Engineer: Which surface of the target does this nanobody cover?

Analyst: It covers a short strand, the loop leading into it and one face of a helix on a colicin immunity protein from Burkholderiales, possibly a single domain of the full protein. All structures and outcomes here are computed predictions, not measurements.

Engineer: The target sequence is: MEIDIQRRYDSSDDFFSVGGSVVMKLSVDAAIAVCARATQWGLVITRIEGGIWHFPGFEARVDCIWDGIDPPVDVGAAEKNNQAAAEFIRSESDVHDVFVVTAPQLTG

The starting nanobody is: QVQLVESGGGLVQPGGSLRLSCVASGFTISSSSNLYMGWFRQAPGKEREGLSLINISSGGSTSYSDSVKGRFTISRDNAKNTVYLQMNSLKPEDTAVYYCVAKRLIGLTFKKYWGQGTQVTVSS

Folding the sequences together gives this model.
Amino acid sequence: MEIDIQRRYDSSDDFFSVGGSVVMKLSVDAAIAVCARATQWGLVITRIEGGIWHFPGFEARVDCIWDGIDPPVDVGAAEKNNQAAAEFIRSESDVHDVFVVTAPQLTG
Amino acid sequence: QVQLVESGGGLVQPGGSLRLSCVASGFTISSSSNLYMGWFRQAPGKEREGLSLINISSGGSTSYSDSVKGRFTISRDNAKNTVYLQMNSLKPEDTAVYYCVAKRLIGLTFKKYWGQGTQVTVSS
């Protein structure tokens, strides 16, 4: 599957269909859903970078960066981590409307 | 009660330097998990701009906006519970109120704390 670097994706299903991608720009709701569903896909969120969407690209914001735990981790640790990631995006959503999510396999 | 207190602002000529300090109270920065601290500024008539952030909890990785990268340096002193912004090669466009920010994960909620701000004026 080819990722459109000029598109902000509105569905977490697009993210999971490619096994995650560091170039896929996600809307607020899509990014929250990625974080919330990541554990059931065997993924752990290690980094979120967000900012302001200016079609056809985005302005990255230095204050919209979150680092999670690094794999390998167990499922319980991944779930707590991934919920914190979702809450970070929720707390940023009043200002920031585009996110890039790094989500490797929790097994490493 | 969490507080952030900035100091070190003032009047400086173009090309000059200032060092801002942000003293935290109500929590210990070295023992906190999921803690980010950093600096914003707001010039008259402009949106608030994030300048630099340091991930206190994860070995102190740092980030900088393009507008200040190479000129400003964020750092910390755990013993003094303080975060600094060293500002070099100052320009008139750096004139703004500078704010310290802390973002802490408490339970399952990120909380943001802001300082009162310190004025920096760069003028000939």
């Amino acid at each position: 599957m080819e990722i459109d670097i000029q598109r902000r994706y509105d569905s977490s299903d697009d993210f999971f269909s490619v096994g995650g991608s560091v170039v896929m720009k996600l809307s607020v709701d899509a990014a929250i859903a990625v974080c919330a569903r990541a554990t059931q896909w065997g993924l752990v969120i290690t980094r979120i970078e967000g900012g302001i969407w200016h079609f056809p690209g985005f302005e990255a914001r230095v204050d919209c960066i979150w680092d999670g735990i690094d794999p390998p981790v167990d499922v319980g640790a991944a779930e707590k981590n991934n919920q914190a990631a979702a809450e970070f995006i929720r707390s940023e959503s009043d200002v920031h409307d585009v996110f890039v999510v790094t989500a490797p396999q929790l097994t490493g | 009660q969490v507080q952030l207190v900035e100091s070190g602002g003032g009047l400086v000529q173009p090309g000059g330097s200032l060092r801002l300090s942000c003293v935290a109270s109500g929590f210990t920065i070295s023992s906190s998990s999921n803690l980010y601290m950093g600096w914003f500024r707001q010039a008259p008539g402009k949106e608030r701009e994030g300048l630099s952030l340091i991930n206190i909890s994860s070995g102190g990785s740092t980030s900088y906006s393009d507008s200040v990268k190479g000129r400003f340096t964020i750092s910390r002193d755990n013993a003094k519970n303080t975060v600094y912004l060293q500002m070099n090669s100052l320009k008139p466009e750096d004139t703004a109120v500078y704010y310290c920010v802390a973002k802490r994960l408490i339970g399952l909620t990120f909380k943001k704390y802001w300082g009162q701000g310190t004025q920096v004026t760069v003028s000939s």

Numbering runs sequentially along each chain, not by an antibody scheme. How do they meet?

Analyst: In CDR1, Asn34 hydrogen-bonds to target Trp66, while Tyr36 rests on that ring and bonds to the backbone of target Asp67. Framework Phe40 and CDR2 Leu53 lie against target Asp63, and Asn55 bonds to target Asp67. In CDR3, Lys103 bonds to the target's Asp63 backbone and forms a salt bridge with its Glu92. Binder Leu105 meets target Ala84, and Phe110 covers target Trp66, Glu87 and Phe88. This design is our template until a superior candidate replaces it.

Engineer: What happens with Lys112 to Asn, in CDR3?

Analyst: Predicted binding is greatly reduced. The lysine only grazes target Glu92, yet the candidate has no reliable placement. Losing a positive charge near an acidic surface may matter.

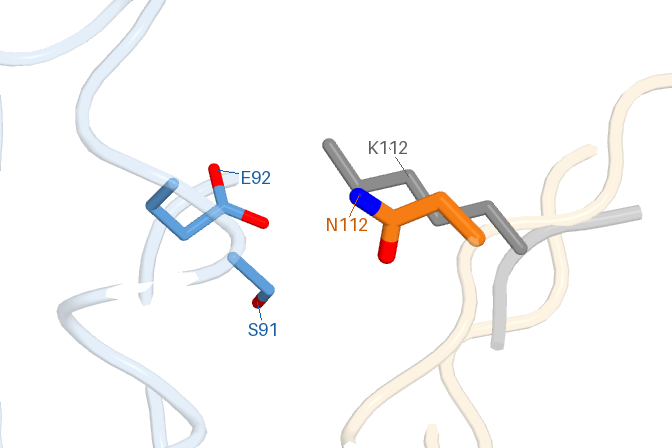
Lys112 to Asn near target Ser91 and Glu92, with the old side chain gray, the new one orange and target residues blue. Only one of the repeated predictions is pictured each time, with dashes for its possible hydrogen bonds; only those that persist from model to model count as bonds in the text.

Engineer: And Ser61 to Asp in CDR2, with Phe110 to Leu?

Analyst: The pair is far inferior by the score, and its binding mode is uncertain. Aspartate puts a negative charge where serine skims target Asp67, while leucine removes the ring lying on target Trp66, Glu87 and Phe88. Either could be responsible.

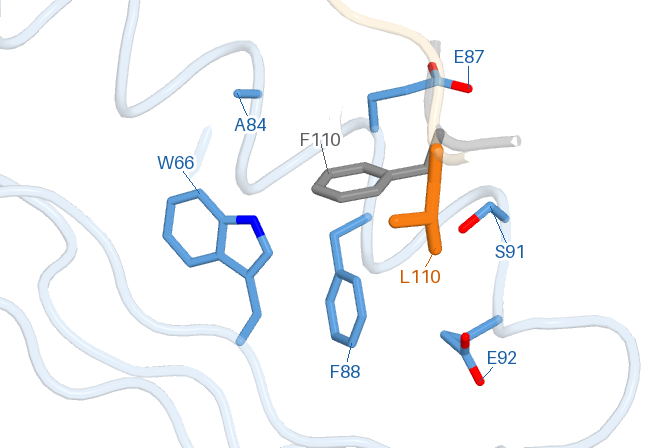
Phe110 to Leu, with target Trp66, Glu87 and Phe88.

Engineer: What about Asn34 to Ile together with Asn55 to Tyr?

Analyst: Predicted binding is greatly improved, and this candidate becomes the template. Ile34 gives up the bond to target Trp66 and has no lasting contact. Tyr55 trades the bond to target Asp67 for backbone hydrogen bonds to target Val62 and Ile65, and rests against the latter.

The binder also shifts. Its Tyr36 moves from target Trp66 and Asp67 onto Asp63, and its Lys103 loses the backbone bond there. Binder Leu35 now meets target Phe88, and binder Ser58 meets target Asp67. This comparison alone cannot divide the credit between the mutations.

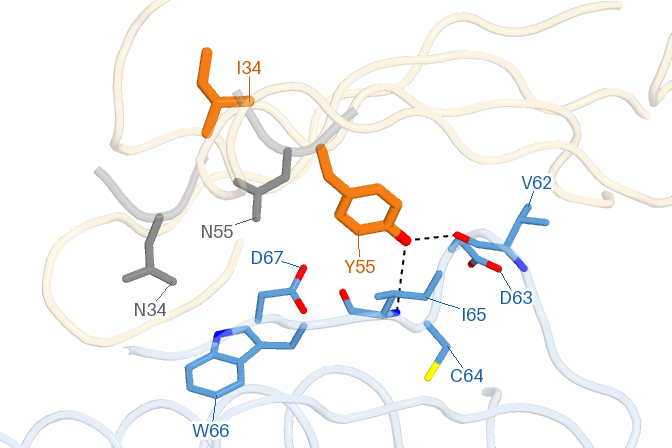
Asn34 to Ile and Asn55 to Tyr, along target Val62 through Asp67.

Engineer: How does Tyr36 to Phe fare?

Analyst: It is inferior by the score. Both rings lie against target Asp63, so the contacts don't explain the difference. The hydroxyl may suit these polar surroundings.

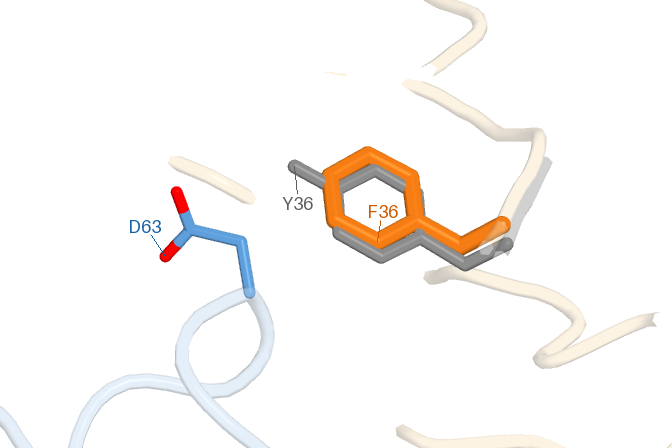
Tyr36 to Phe beside target Asp63.

Engineer: What does Lys112 to Ile do?

Analyst: It reduces predicted binding. Lysine brushes target Asp63 and Glu92, whereas isoleucine keeps no contact. Since polar and hydrophobic neutral replacements both lose, attraction to those acids is a reasonable inference.

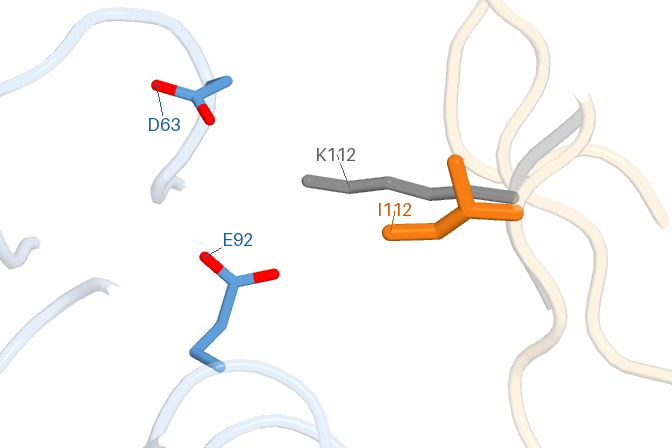
Lys112 to Ile, with target Asp63 and Glu92.

Engineer: And Phe110 to Asn?

Analyst: By the score it is far inferior, with no dependable docking. The template's phenylalanine spans target Glu87, Phe88 and Ser91, and a small amide probably cannot cover that much of the helix.

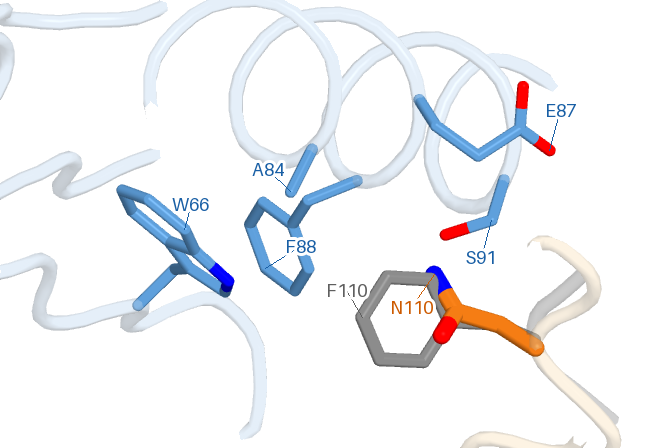
Phe110 to Asn, laid onto the template's pose, near target Glu87, Phe88 and Ser91.

Engineer: What follows from Leu35 to Asp, in CDR1?

Analyst: A large reduction in predicted binding. Leucine lies against target Phe88, while aspartate finds no stable partner, plausibly because a charge suits an aromatic face poorly. Binder Ser58, Lys103 and Phe110 also lose their respective contacts with target Asp67, Ser91 and Glu87.

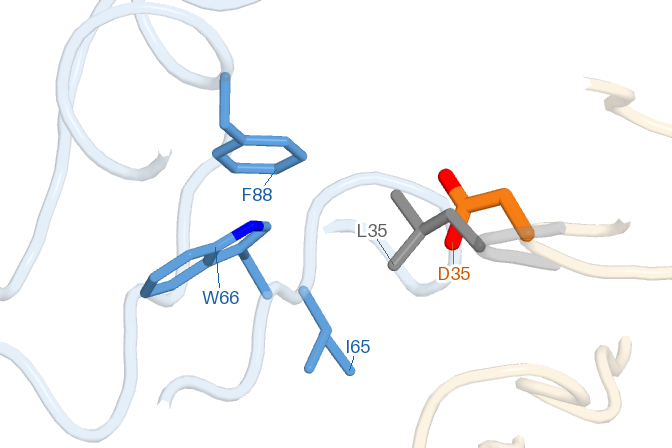
Leu35 to Asp, with target Ile65, Trp66 and Phe88.

Engineer: How about Tyr36 to Gln?

Analyst: That candidate is far inferior by the score. The ring against target Asp63 is gone, and no clear bound arrangement emerges. Given the milder loss with phenylalanine, the ring seems more important than polarity alone.

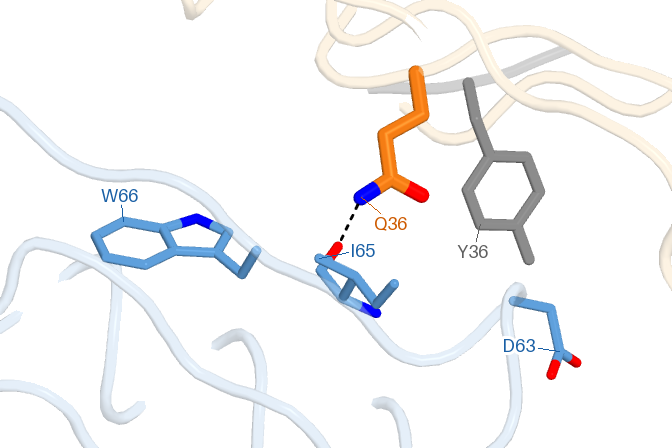
Tyr36 to Gln near target Asp63, Ile65 and Trp66.

Engineer: And Leu53 to Ala?

Analyst: Predicted binding is reduced. Leucine covers target Val62 and Asp63, but alanine only just reaches Val62, presumably leaving the target loop less well supported.

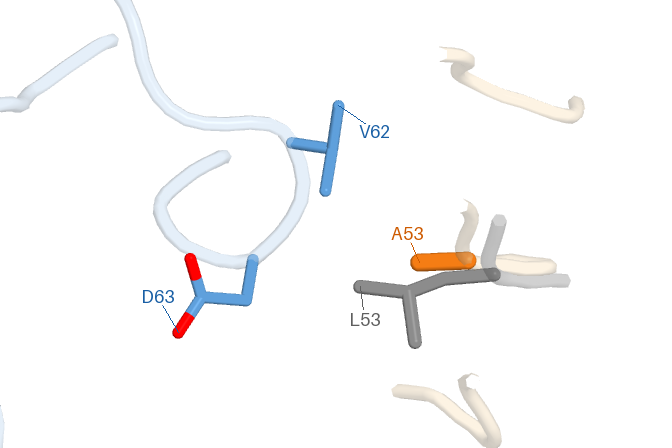
Leu53 to Ala beside target Val62 and Asp63.

Engineer: What if Tyr36 to Phe comes with Ser58 to Asp, in CDR2?

Analyst: Together they are far inferior by the score, and the binder cannot be placed reliably. Ser58 touches and hydrogen-bonds to target Asp67, which would probably repel an aspartate. Phe36 alone costs less, suggesting that Asp58 adds to the damage.

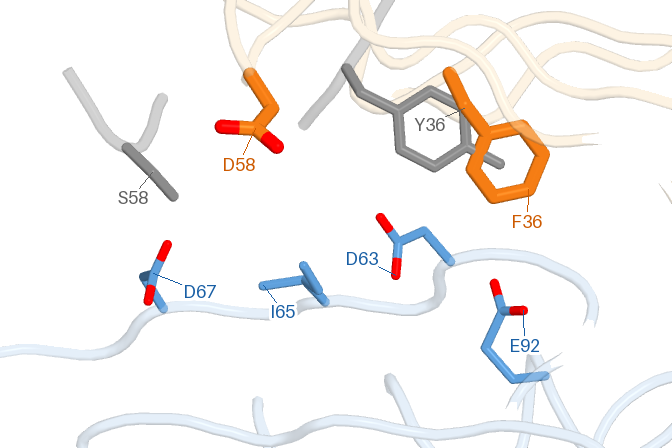
Tyr36 to Phe and Ser58 to Asp, with target Asp63 and Asp67.

Engineer: What does the reversal, Tyr55 to Asn, show with Ile34 kept?

Analyst: Predicted binding is sharply reduced. Asparagine holds no contact, losing the backbone bonds to target Val62 and Ile65. A salt bridge appears between binder Glu47 and target Arg61 but does not compensate. Tyr55 therefore matters in this template, while the value of Ile34 stays unknown.

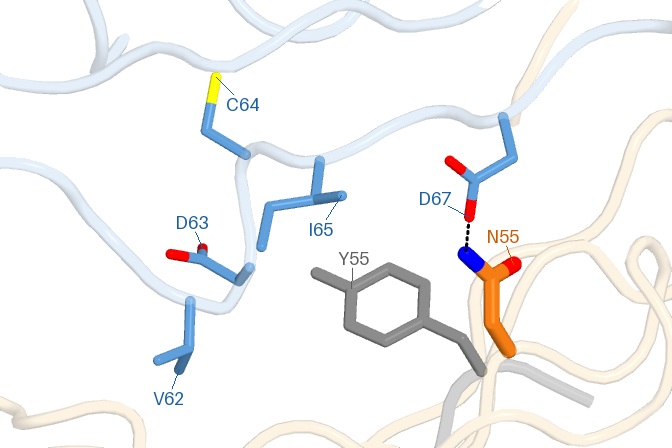
Tyr55 to Asn near target Val62, Ile65 and Asp67.

Engineer: And Leu35 to Trp?

Analyst: The score marks it as far inferior. Tryptophan settles against target Trp66 instead of Phe88. Binder Lys103 loses its bond to target Ser91, and Phe110 leaves target Glu87, so the added bulk may disturb how CDR3 sits on the helix.

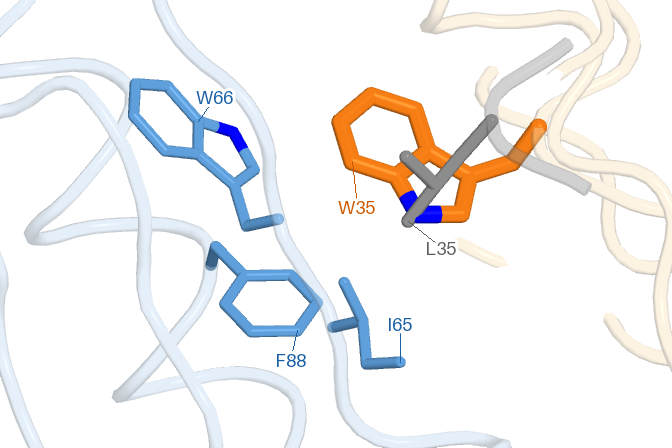
Leu35 to Trp, with target Ile65, Trp66 and Phe88.

Engineer: How does Tyr55 to Met compare?

Analyst: It greatly reduces predicted binding. Methionine has no hydroxyl to offer the target backbone and only skims target Ile65. Binder Tyr36 also parts from target Asp63, and framework Ser63 from target Val62. Hydrophobic length alone appears insufficient.

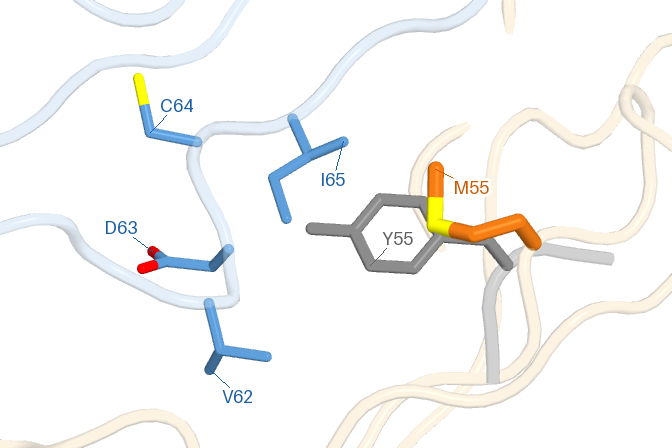
Tyr55 to Met along target Val62 through Ile65.

Engineer: What about Leu105 to Gln, in CDR3?

Analyst: This candidate is superior by the score and becomes the template. Leu105 has no persistent contact in the shifted pose, whereas glutamine hydrogen-bonds to target Trp66. Binder Leu108 also comes to rest on target Gln83, Ala84 and Glu87. The new bond may help hold CDR3 against the helix.

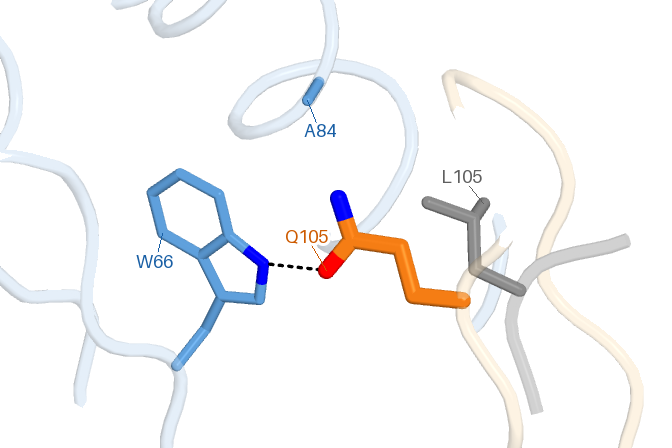
Leu105 to Gln near target Trp66 and Ala84.

Engineer: And Leu35 to Gln on that template?

Analyst: Predicted binding is much reduced. Leucine now touches both target Trp66 and Phe88, and glutamine keeps only Phe88. Binder Gln105 and Phe110 lose target Trp66, and Leu108 loses target Gln83. Taken with aspartate and tryptophan, this suggests that both size and hydrophobicity count here.

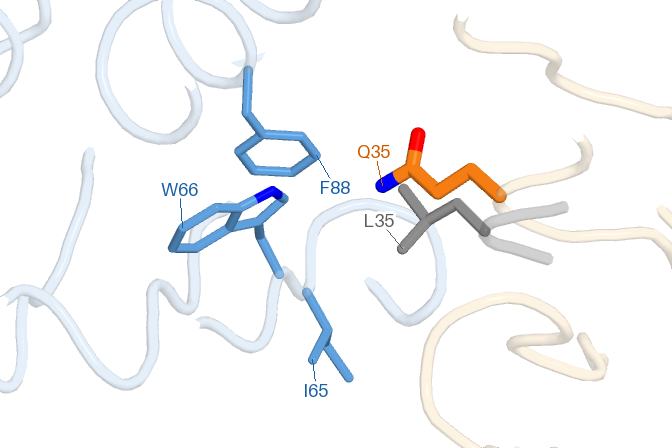
Leu35 to Gln, with target Ile65, Trp66 and Phe88.

Engineer: What comes of Tyr36 to Gln with Gly107 to Ile, in CDR3?

Analyst: They are far inferior by the score, with no trustworthy pose. The ring on target Asp63 is removed, and bulk is added where glycine lightly touches target Ala84. Gln36 is very costly alone on the earlier template, so Ile107 cannot be judged.

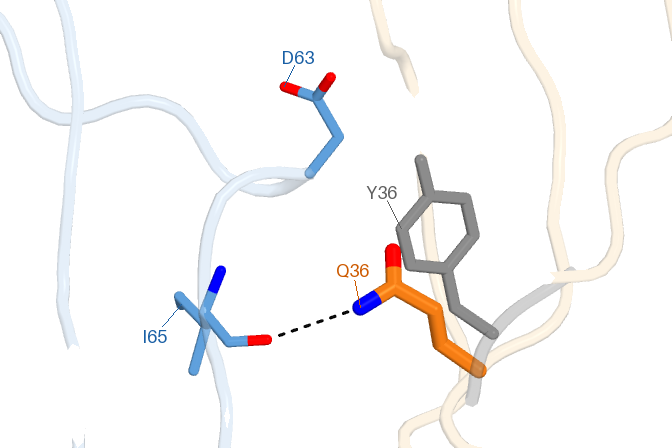
Tyr36 to Gln beside target Asp63 and Ile65.

Engineer: How about Met37 to Ile, in CDR1?

Analyst: Predicted binding is improved, and the mutation joins the template. Neither residue keeps contact with the target, so the interface offers no direct explanation. A beta-branched side chain might steady the backbone beside binder Leu35 and Tyr36.

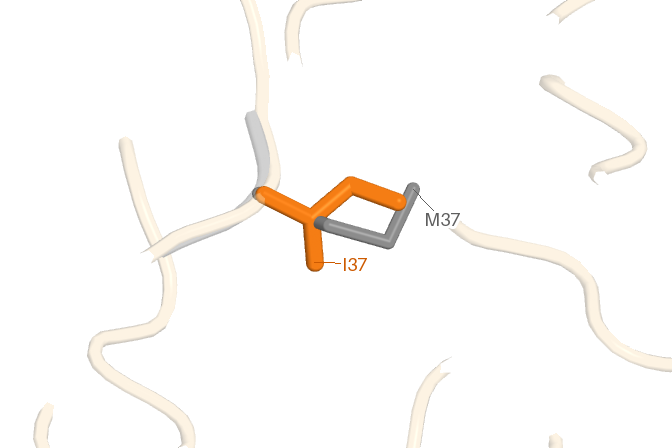
Met37 to Ile, with no target residue close enough to draw.

Engineer: And Leu35 to Asn combined with Tyr55 to Asn?

Analyst: The combination is far inferior by the score. Asn35 bonds to the backbone of target Ile65 in place of leucine's contact with target Trp66 and Phe88. Asn55 loses the bond to target Val62 and merely brushes target Ile65 and Asp67. Binder Gln105 and Leu108 also lose target Trp66 and Glu87, respectively. Both mutations may contribute.

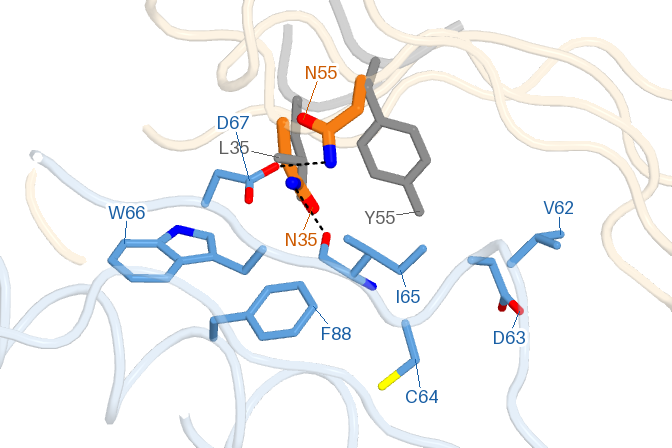
Leu35 to Asn and Tyr55 to Asn, with target Val62, Ile65, Trp66 and Phe88.

Engineer: Which design is best overall?

Analyst: The one carrying Asn34 to Ile, Met37 to Ile, Asn55 to Tyr and Leu105 to Gln. It is far superior to the start by the score, and its interface is predicted with confidence.

Its sequence is: QVQLVESGGGLVQPGGSLRLSCVASGFTISSSSILYIGWFRQAPGKEREGLSLIYISSGGSTSYSDSVKGRFTISRDNAKNTVYLQMNSLKPEDTAVYYCVAKRQIGLTFKKYWGQGTQVTVSS

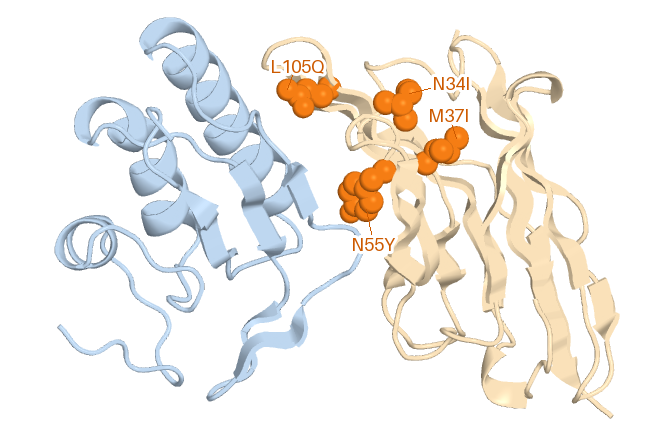
The whole final complex, with the target pale blue, the binder pale orange and side chains that differ from the start as orange spheres.

Engineer: So what does this target want from a binder?

Analyst: Along the target's loop and strand, the predictions favor tyrosine at binder position 55, with a ring to lie on target Ile65 and a hydroxyl to reach the backbone. They favor Tyr36 and Leu53 against target Asp63, where framework Phe40 also sits, and a neutral hydrogen-bonding Ser58 at target Asp67.

On the target's aromatic pair, Trp66 and Phe88, they favor a medium-sized hydrophobic Leu35 and an aromatic Phe110, with the binder's Gln105 amide bonding to the tryptophan. Binder Leu108 covers more of the helix, and Lys103 engages target Ser91 and Glu92, though neither is varied. Binder Lys112 and Ile37 are preferred despite little or no direct contact.

The predictions argue against removing the rings at binder positions 36, 55 and 110, shrinking 53, making 35 polar or bulky, or neutralizing 112. Adding negative charge near target Asp67 also looks unfavorable, although that evidence comes only from paired mutations.